# A minibinder against the C-glycoside deglycosidase beta subunit

The surface covered by this 94-residue minibinder comprised an exposed strand, a loop rich in isoleucine, and a loop presenting tryptophan, tyrosine and arginine side by side. It belonged to the C-glycoside deglycosidase beta subunit from Microbacterium trichothecenolyticum.

Target sequence: MIPDRIIEQGTLRTDGPRAAVEVRLPWYRALPGSCIAGAELTIDGKTAPAESLRWEMNGAEFTFDELRTNIDEWWFPTDSAVLSGDLDIEADAEHEVTVGLTLYIPYIIISDTETLHIDEKNTKTMKAVAA

Starting binder: GPALLIRQVVIDDDDNEESHAFEFRRRGSRTVTARQVDPDDVLAEVGFVVSDGITTRSVTDEDGNTSVVFSGRNLTDDEIDQRILQALRAHFNQ

Binding was never measured; every structure and outcome here was a computed prediction.

At the start, binder strand 3 paired with the target strand at T115 and H117. Binder strands 1 and 2 and helix 1 surrounded target Y28, and the helix ran on to target I110. Each design added mutations to the incumbent, the best binder so far, and they were carried forward only if that design replaced it.

## The helix end and the sheet

Design 1 made L88Y, at a helix leucine that rested against target I110. The predicted effect on binding was strongly negative. The binder could no longer be placed reliably, perhaps because tyrosine was too bulky for the space.

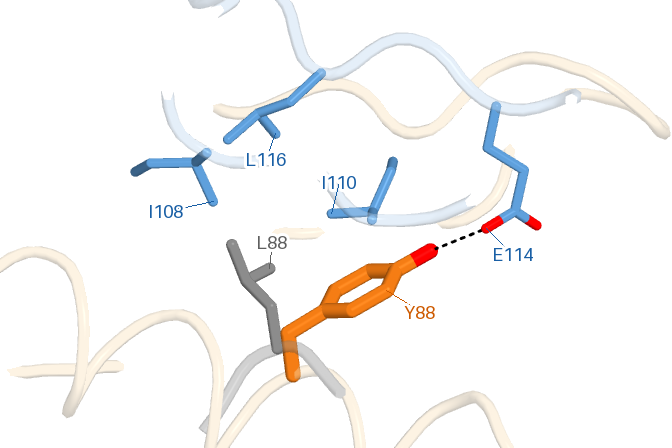
L88Y near target I108, I110 and L116, with the old side chain in gray, the new in orange and target residues in blue. The close-ups each come from a single predicted structure, whose polar contacts are dashed; a bond that most other predictions lack is treated as absent in the text.

Design 2 was R26Y/R30H/V32W. R26 had formed a salt bridge with target E114, R30 and V32 had paired with the target strand, and V32 had touched target I110. Versus the incumbent, this was predicted to be an equally good binder. The pairing survived, and both H30 and W32 reached target E114, possibly offsetting the lost salt bridge.

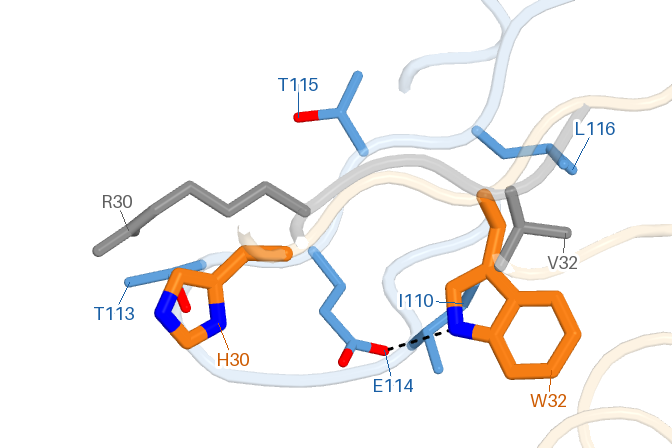
V32W and R30H beside target I110, T113, E114 and T115.

Design 3, Q8Y/L43E, changed a glutamine lying against target Y28 and a loop leucine with no lasting target contact. The variant's computed affinity was maintained. Y8 still met target Y28 and E43 found no partner, so neither role changed much.

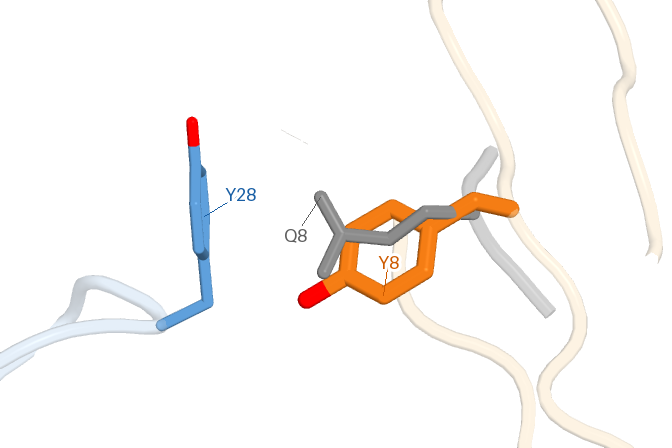
Q8Y beside target Y28.

Design 4, Q36W, replaced a strand 3 residue joined to target E120 by a backbone hydrogen bond. Applied to this binder, it was predicted to be detrimental. W36 lay against target P3, D4, R5 and P26 instead, which apparently did not repay losing that bond and contacts elsewhere.

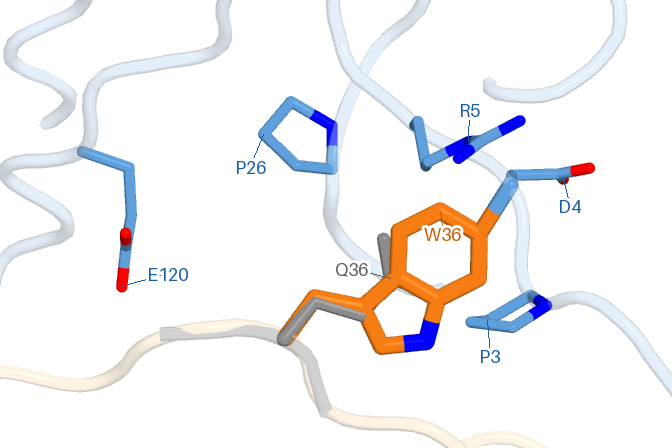
Q36W among target P3, D4, R5, P26 and E120.

## The aromatic loop and its surroundings

Design 5 was F22I/L85M. F22 had sat against target W27 and Y28, while L85 had grazed target I108 through I110. The modelled effect on binding was negative. I22 kept both aromatic partners and M85 settled against target I108 and I109, so the contacts offered no clear explanation.

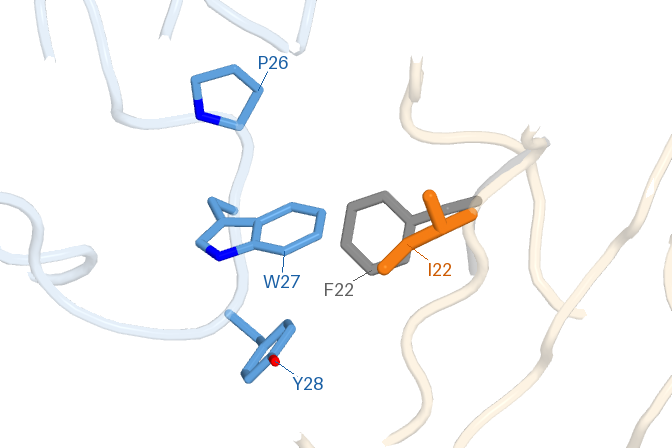
F22I beside target P26, W27 and Y28.

Design 6 was Q8F/E23V/D77F. Q8 had touched target Y28, E23 had lacked a regular partner, and D77 had formed a salt bridge with target R29. This variant was predicted to be the stronger binder and became the incumbent. F8 and F77 both met target Y28, and F77 also lay against target R29, which lost its salt bridges to binder positions 77 and 78. Aromatic packing may have outweighed those charge pairs, though no mutation was isolated.

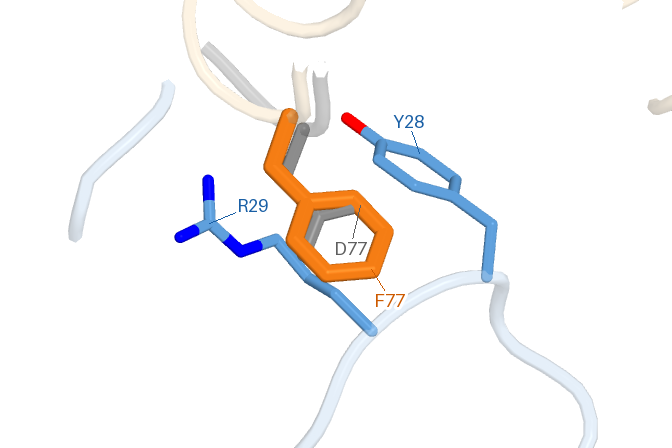
D77F beside target Y28 and R29.

Design 7 was A34N/V37L/F77D. A34 had shared a backbone hydrogen bond with target H117, V37 had brushed target P3, and F77 had covered target Y28 and R29. Predicted affinity decreased. D77 regained its salt bridge, but N34 bonded to target P26 and E120, and R30 lost its backbone bond to target T115. Disturbed strand pairing was a plausible cause.

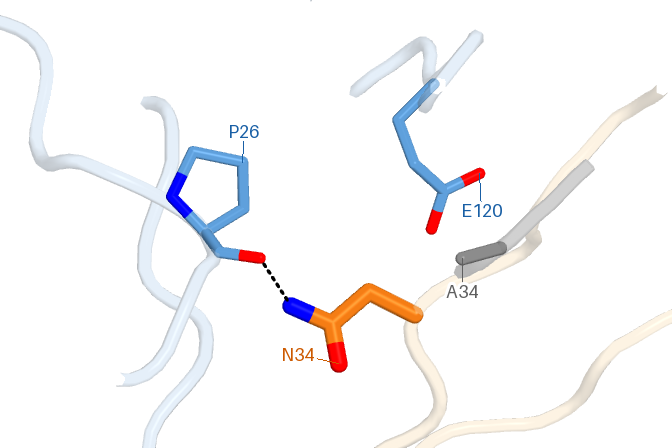
A34N near target P26 and E120, with the old binder laid onto the new pose.

Design 8, Q86E, altered a helix position with no consistent target contact. It was predicted to be neutral for binding. Hydrogen bonds shifted along the paired strands, but E86 remained unengaged, which probably explained the tolerance.

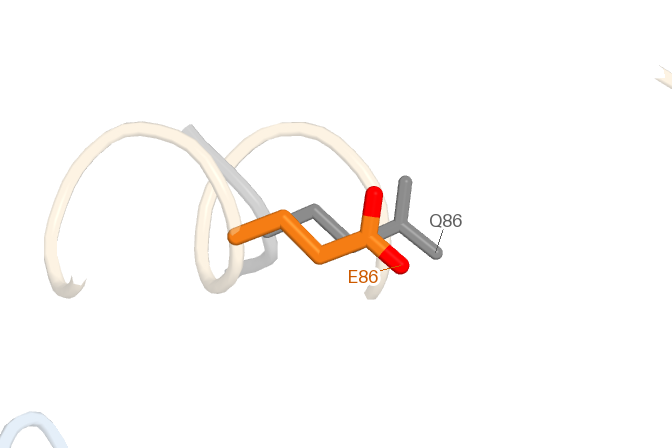
Q86E, with no target residue near enough to draw.

Design 9 was F22V/R35N/Q36R. F22 had contacted target W27 and Y28, and both R35 and Q36 had engaged target E120. The predicted effect on binding was severely negative. No dependable arrangement of the complex emerged, possibly because two parts of the interface were disturbed together.

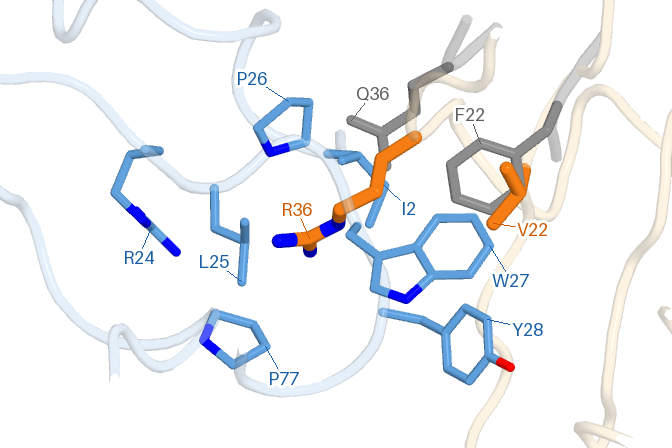
Q36R and F22V near target I2, P26, W27 and Y28.

## The helix face and the adjoining strands

Design 10 was D78Q/I80W. D78 had only skimmed target R29, whereas I80 had pressed against target Y28. Versus the incumbent, this was expected to be the weaker binder. Q78 had no stable partner, and W80 met target Y28 while F8 lost it, suggesting that the large ring displaced a neighbour.

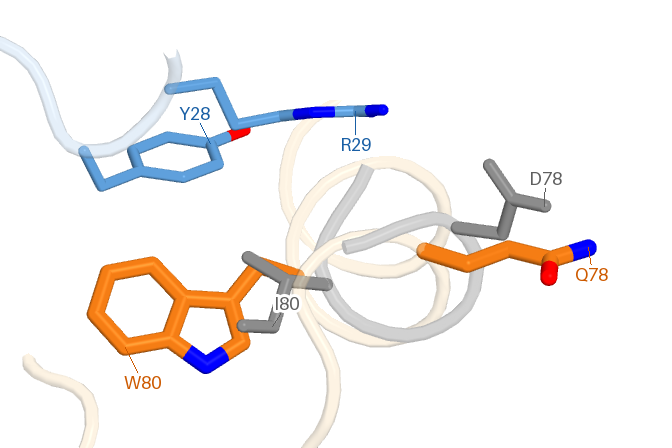
I80W and D78Q beside target Y28 and R29.

Design 11, L88M, changed the leucine against target I110. The variant's modelled affinity decreased. M88 reached both I110 and L116 of the target, while Q36 lost its bond to target E120. Branched leucine may have fitted better than flexible methionine, which usually pays more to be held still.

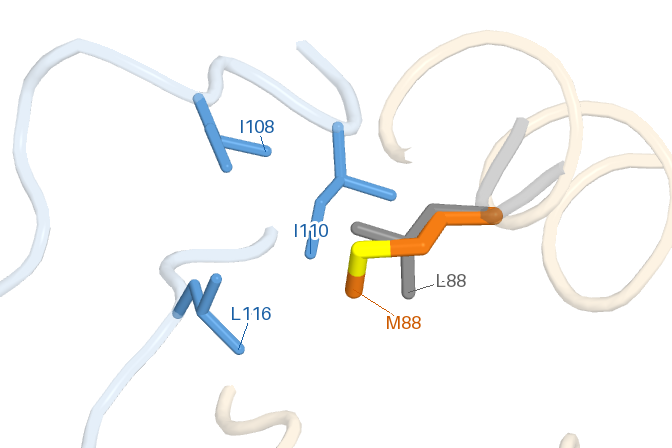
L88M among target I108, I110 and L116.

Design 12 was V32S/V37F/I84L. V32 had paired with the target strand and touched target I110 and L116, V37 had grazed target P3, and I84 had met target Y28. The combination was predicted to harm binding. L84 spread onto target W27 and I108, while S32 bonded to target D119 and R30 moved to target H117. Strand 3 appeared to have slipped out of register.

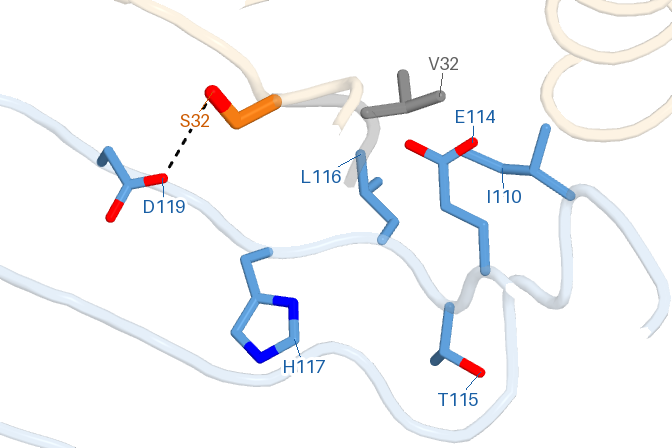
V32S with target I110, T115, L116, H117 and D119.

Design 13, F24I, replaced a ring spanning target W27 and L116. The computed effect on binding was strongly negative. I24 scarcely reached target L116, and both R30 and V32 lost their backbone bonds to target T115. The ring probably filled a space that supported the strand pairing, a job too large for isoleucine.

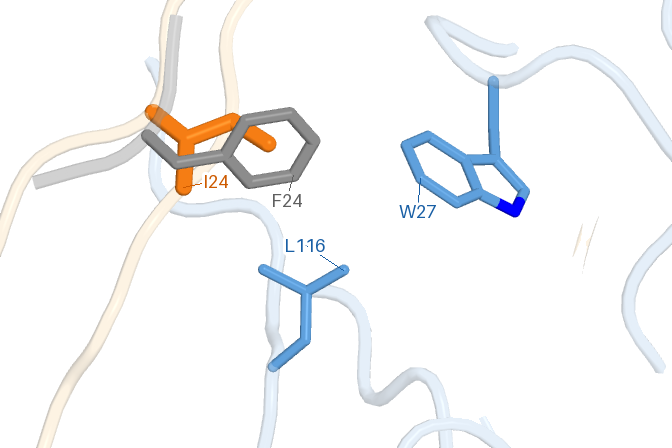
F24I beside target W27 and L116.

Design 14, H20N, changed a strand 2 histidine that had no persistent target contact in the incumbent. The variant was predicted to be the stronger binder and took over as incumbent. N20 only brushed target Y28, and D78 recovered its salt bridge with target R29. The benefit may have been indirect, since the asparagine's own contact explained little.

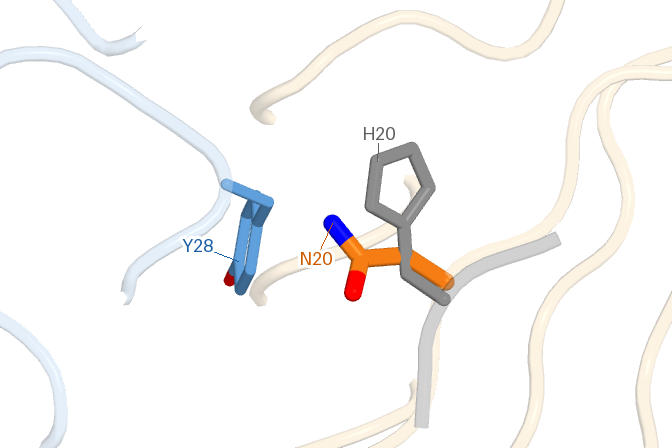
H20N near target Y28.

Design 15, I80W/L88K, changed helix residues resting on target Y28 and I110, respectively. Predicted affinity fell sharply. The binder's placement became uncertain. Burying a charged lysine beside isoleucine was a likely liability, although W80 could have contributed.

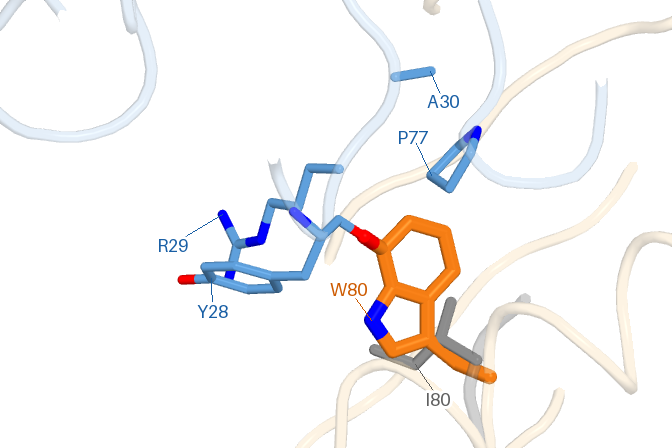
I80W near target Y28 and R29, with the old binder laid onto the new pose.

Design 16, I80M/I84M, replaced two isoleucines that flanked target Y28. The pair was predicted to be highly detrimental to binding. Both methionines kept that contact, and M84 added target W27 and I108, but F8 lost target Y28, F24 lost target W27, and the strand pairing shifted. The longer side chains may have crowded the interface.

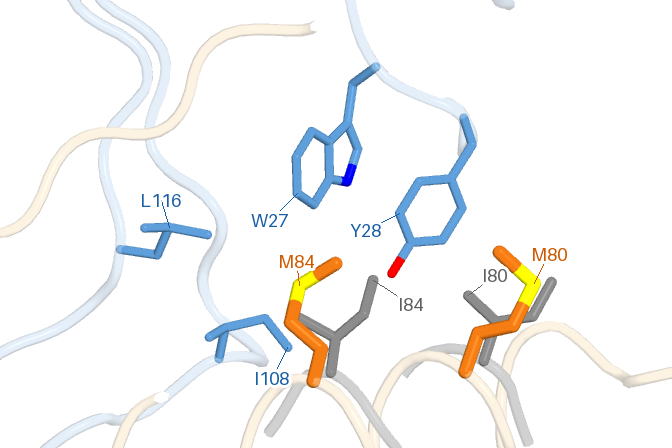
I84M and I80M among target W27, Y28, I108 and L116.

## Side chains along the paired strand

Design 17 was A34T/F77D. A34 had bonded to the backbone of target H117, and F77 had lain against target Y28 and R29. The predicted effect on binding was neutral. T34 added packing against target L116 and I118 and a backbone bond to target D119, while D77 formed a salt bridge with target R29. A gain at one site may have cancelled a loss at the other.

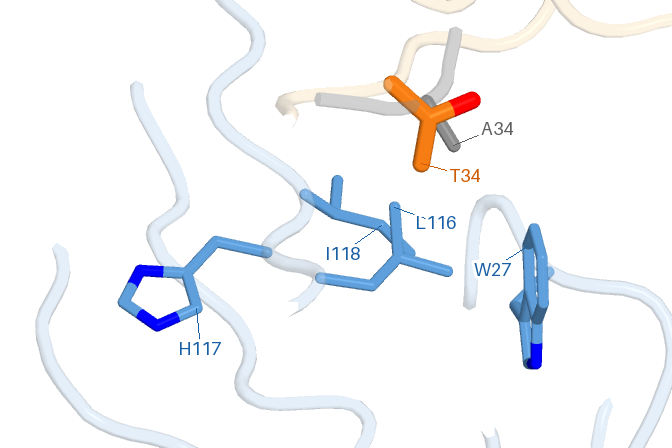
A34T beside target W27, L116, H117 and I118.

Design 18 was V32H/T33L. V32 had touched target I110 and L116 while pairing with the strand, and T33 had skimmed target L116, H117 and D119. This variant was predicted to bind more strongly than the incumbent and replaced it. H32 kept the backbone bonds and met target I110 and E114, while L33 lay against target H117. Fuller packing over an intact strand pair probably helped, though neither mutation was tested alone.

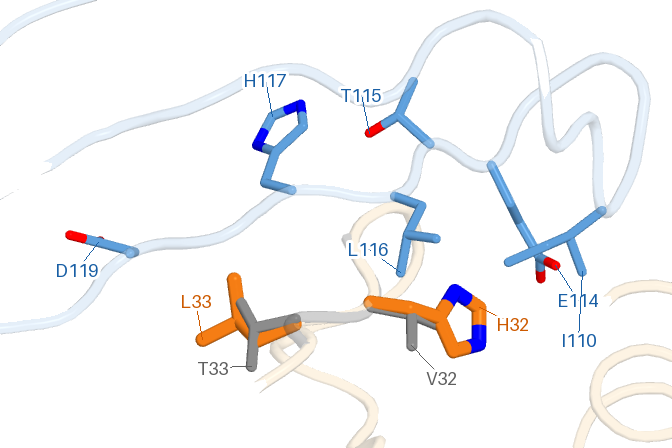
V32H and T33L beside target I110, E114, L116 and H117.

## The whole interface

The best binder was design 18, carrying Q8F/H20N/E23V/V32H/T33L/D77F. It was predicted to bind far better than the start, with a confidently modelled interface.

Final binder: GPALLIRFVVIDDDDNEESNAFVFRRRGSRTHLARQVDPDDVLAEVGFVVSDGITTRSVTDEDGNTSVVFSGRNLTFDEIDQRILQALRAHFNQ

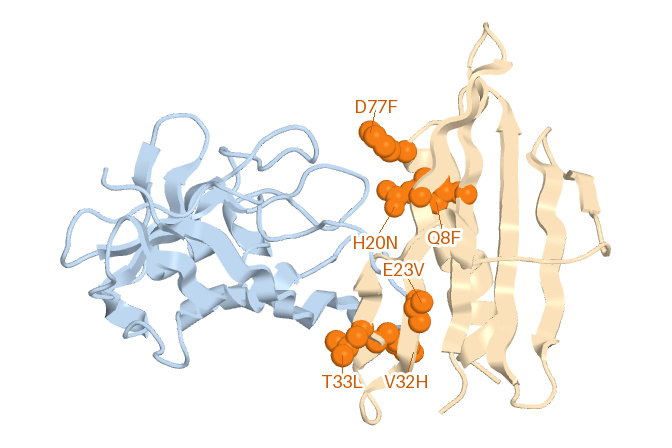
The final complex, with the target in pale blue, the binder in pale orange and side chains that differ from the start as orange spheres.

The predictions favored a binder whose positions 30, 32 and 34 stayed paired with the backbone of target T115 and H117. Single mutations made the clearest case for a ring at binder position 24, leucine at 88, glutamine over tryptophan at 36, and asparagine over histidine at 20.

Combined mutations gave less direct support for H32 with L33, and for enclosing target Y28 with binder F8, F22, F77, I80 and I84. Binder D81, R89 and N93 supplied polar contacts but were never varied.

The predictions disfavored smaller side chains at binder positions 22 and 24, bulky, flexible or charged replacements at 88, longer ones at 80 and 84, and combinations that moved strand 3 out of register. Reaching more target residues often failed to help when established contacts were lost in return.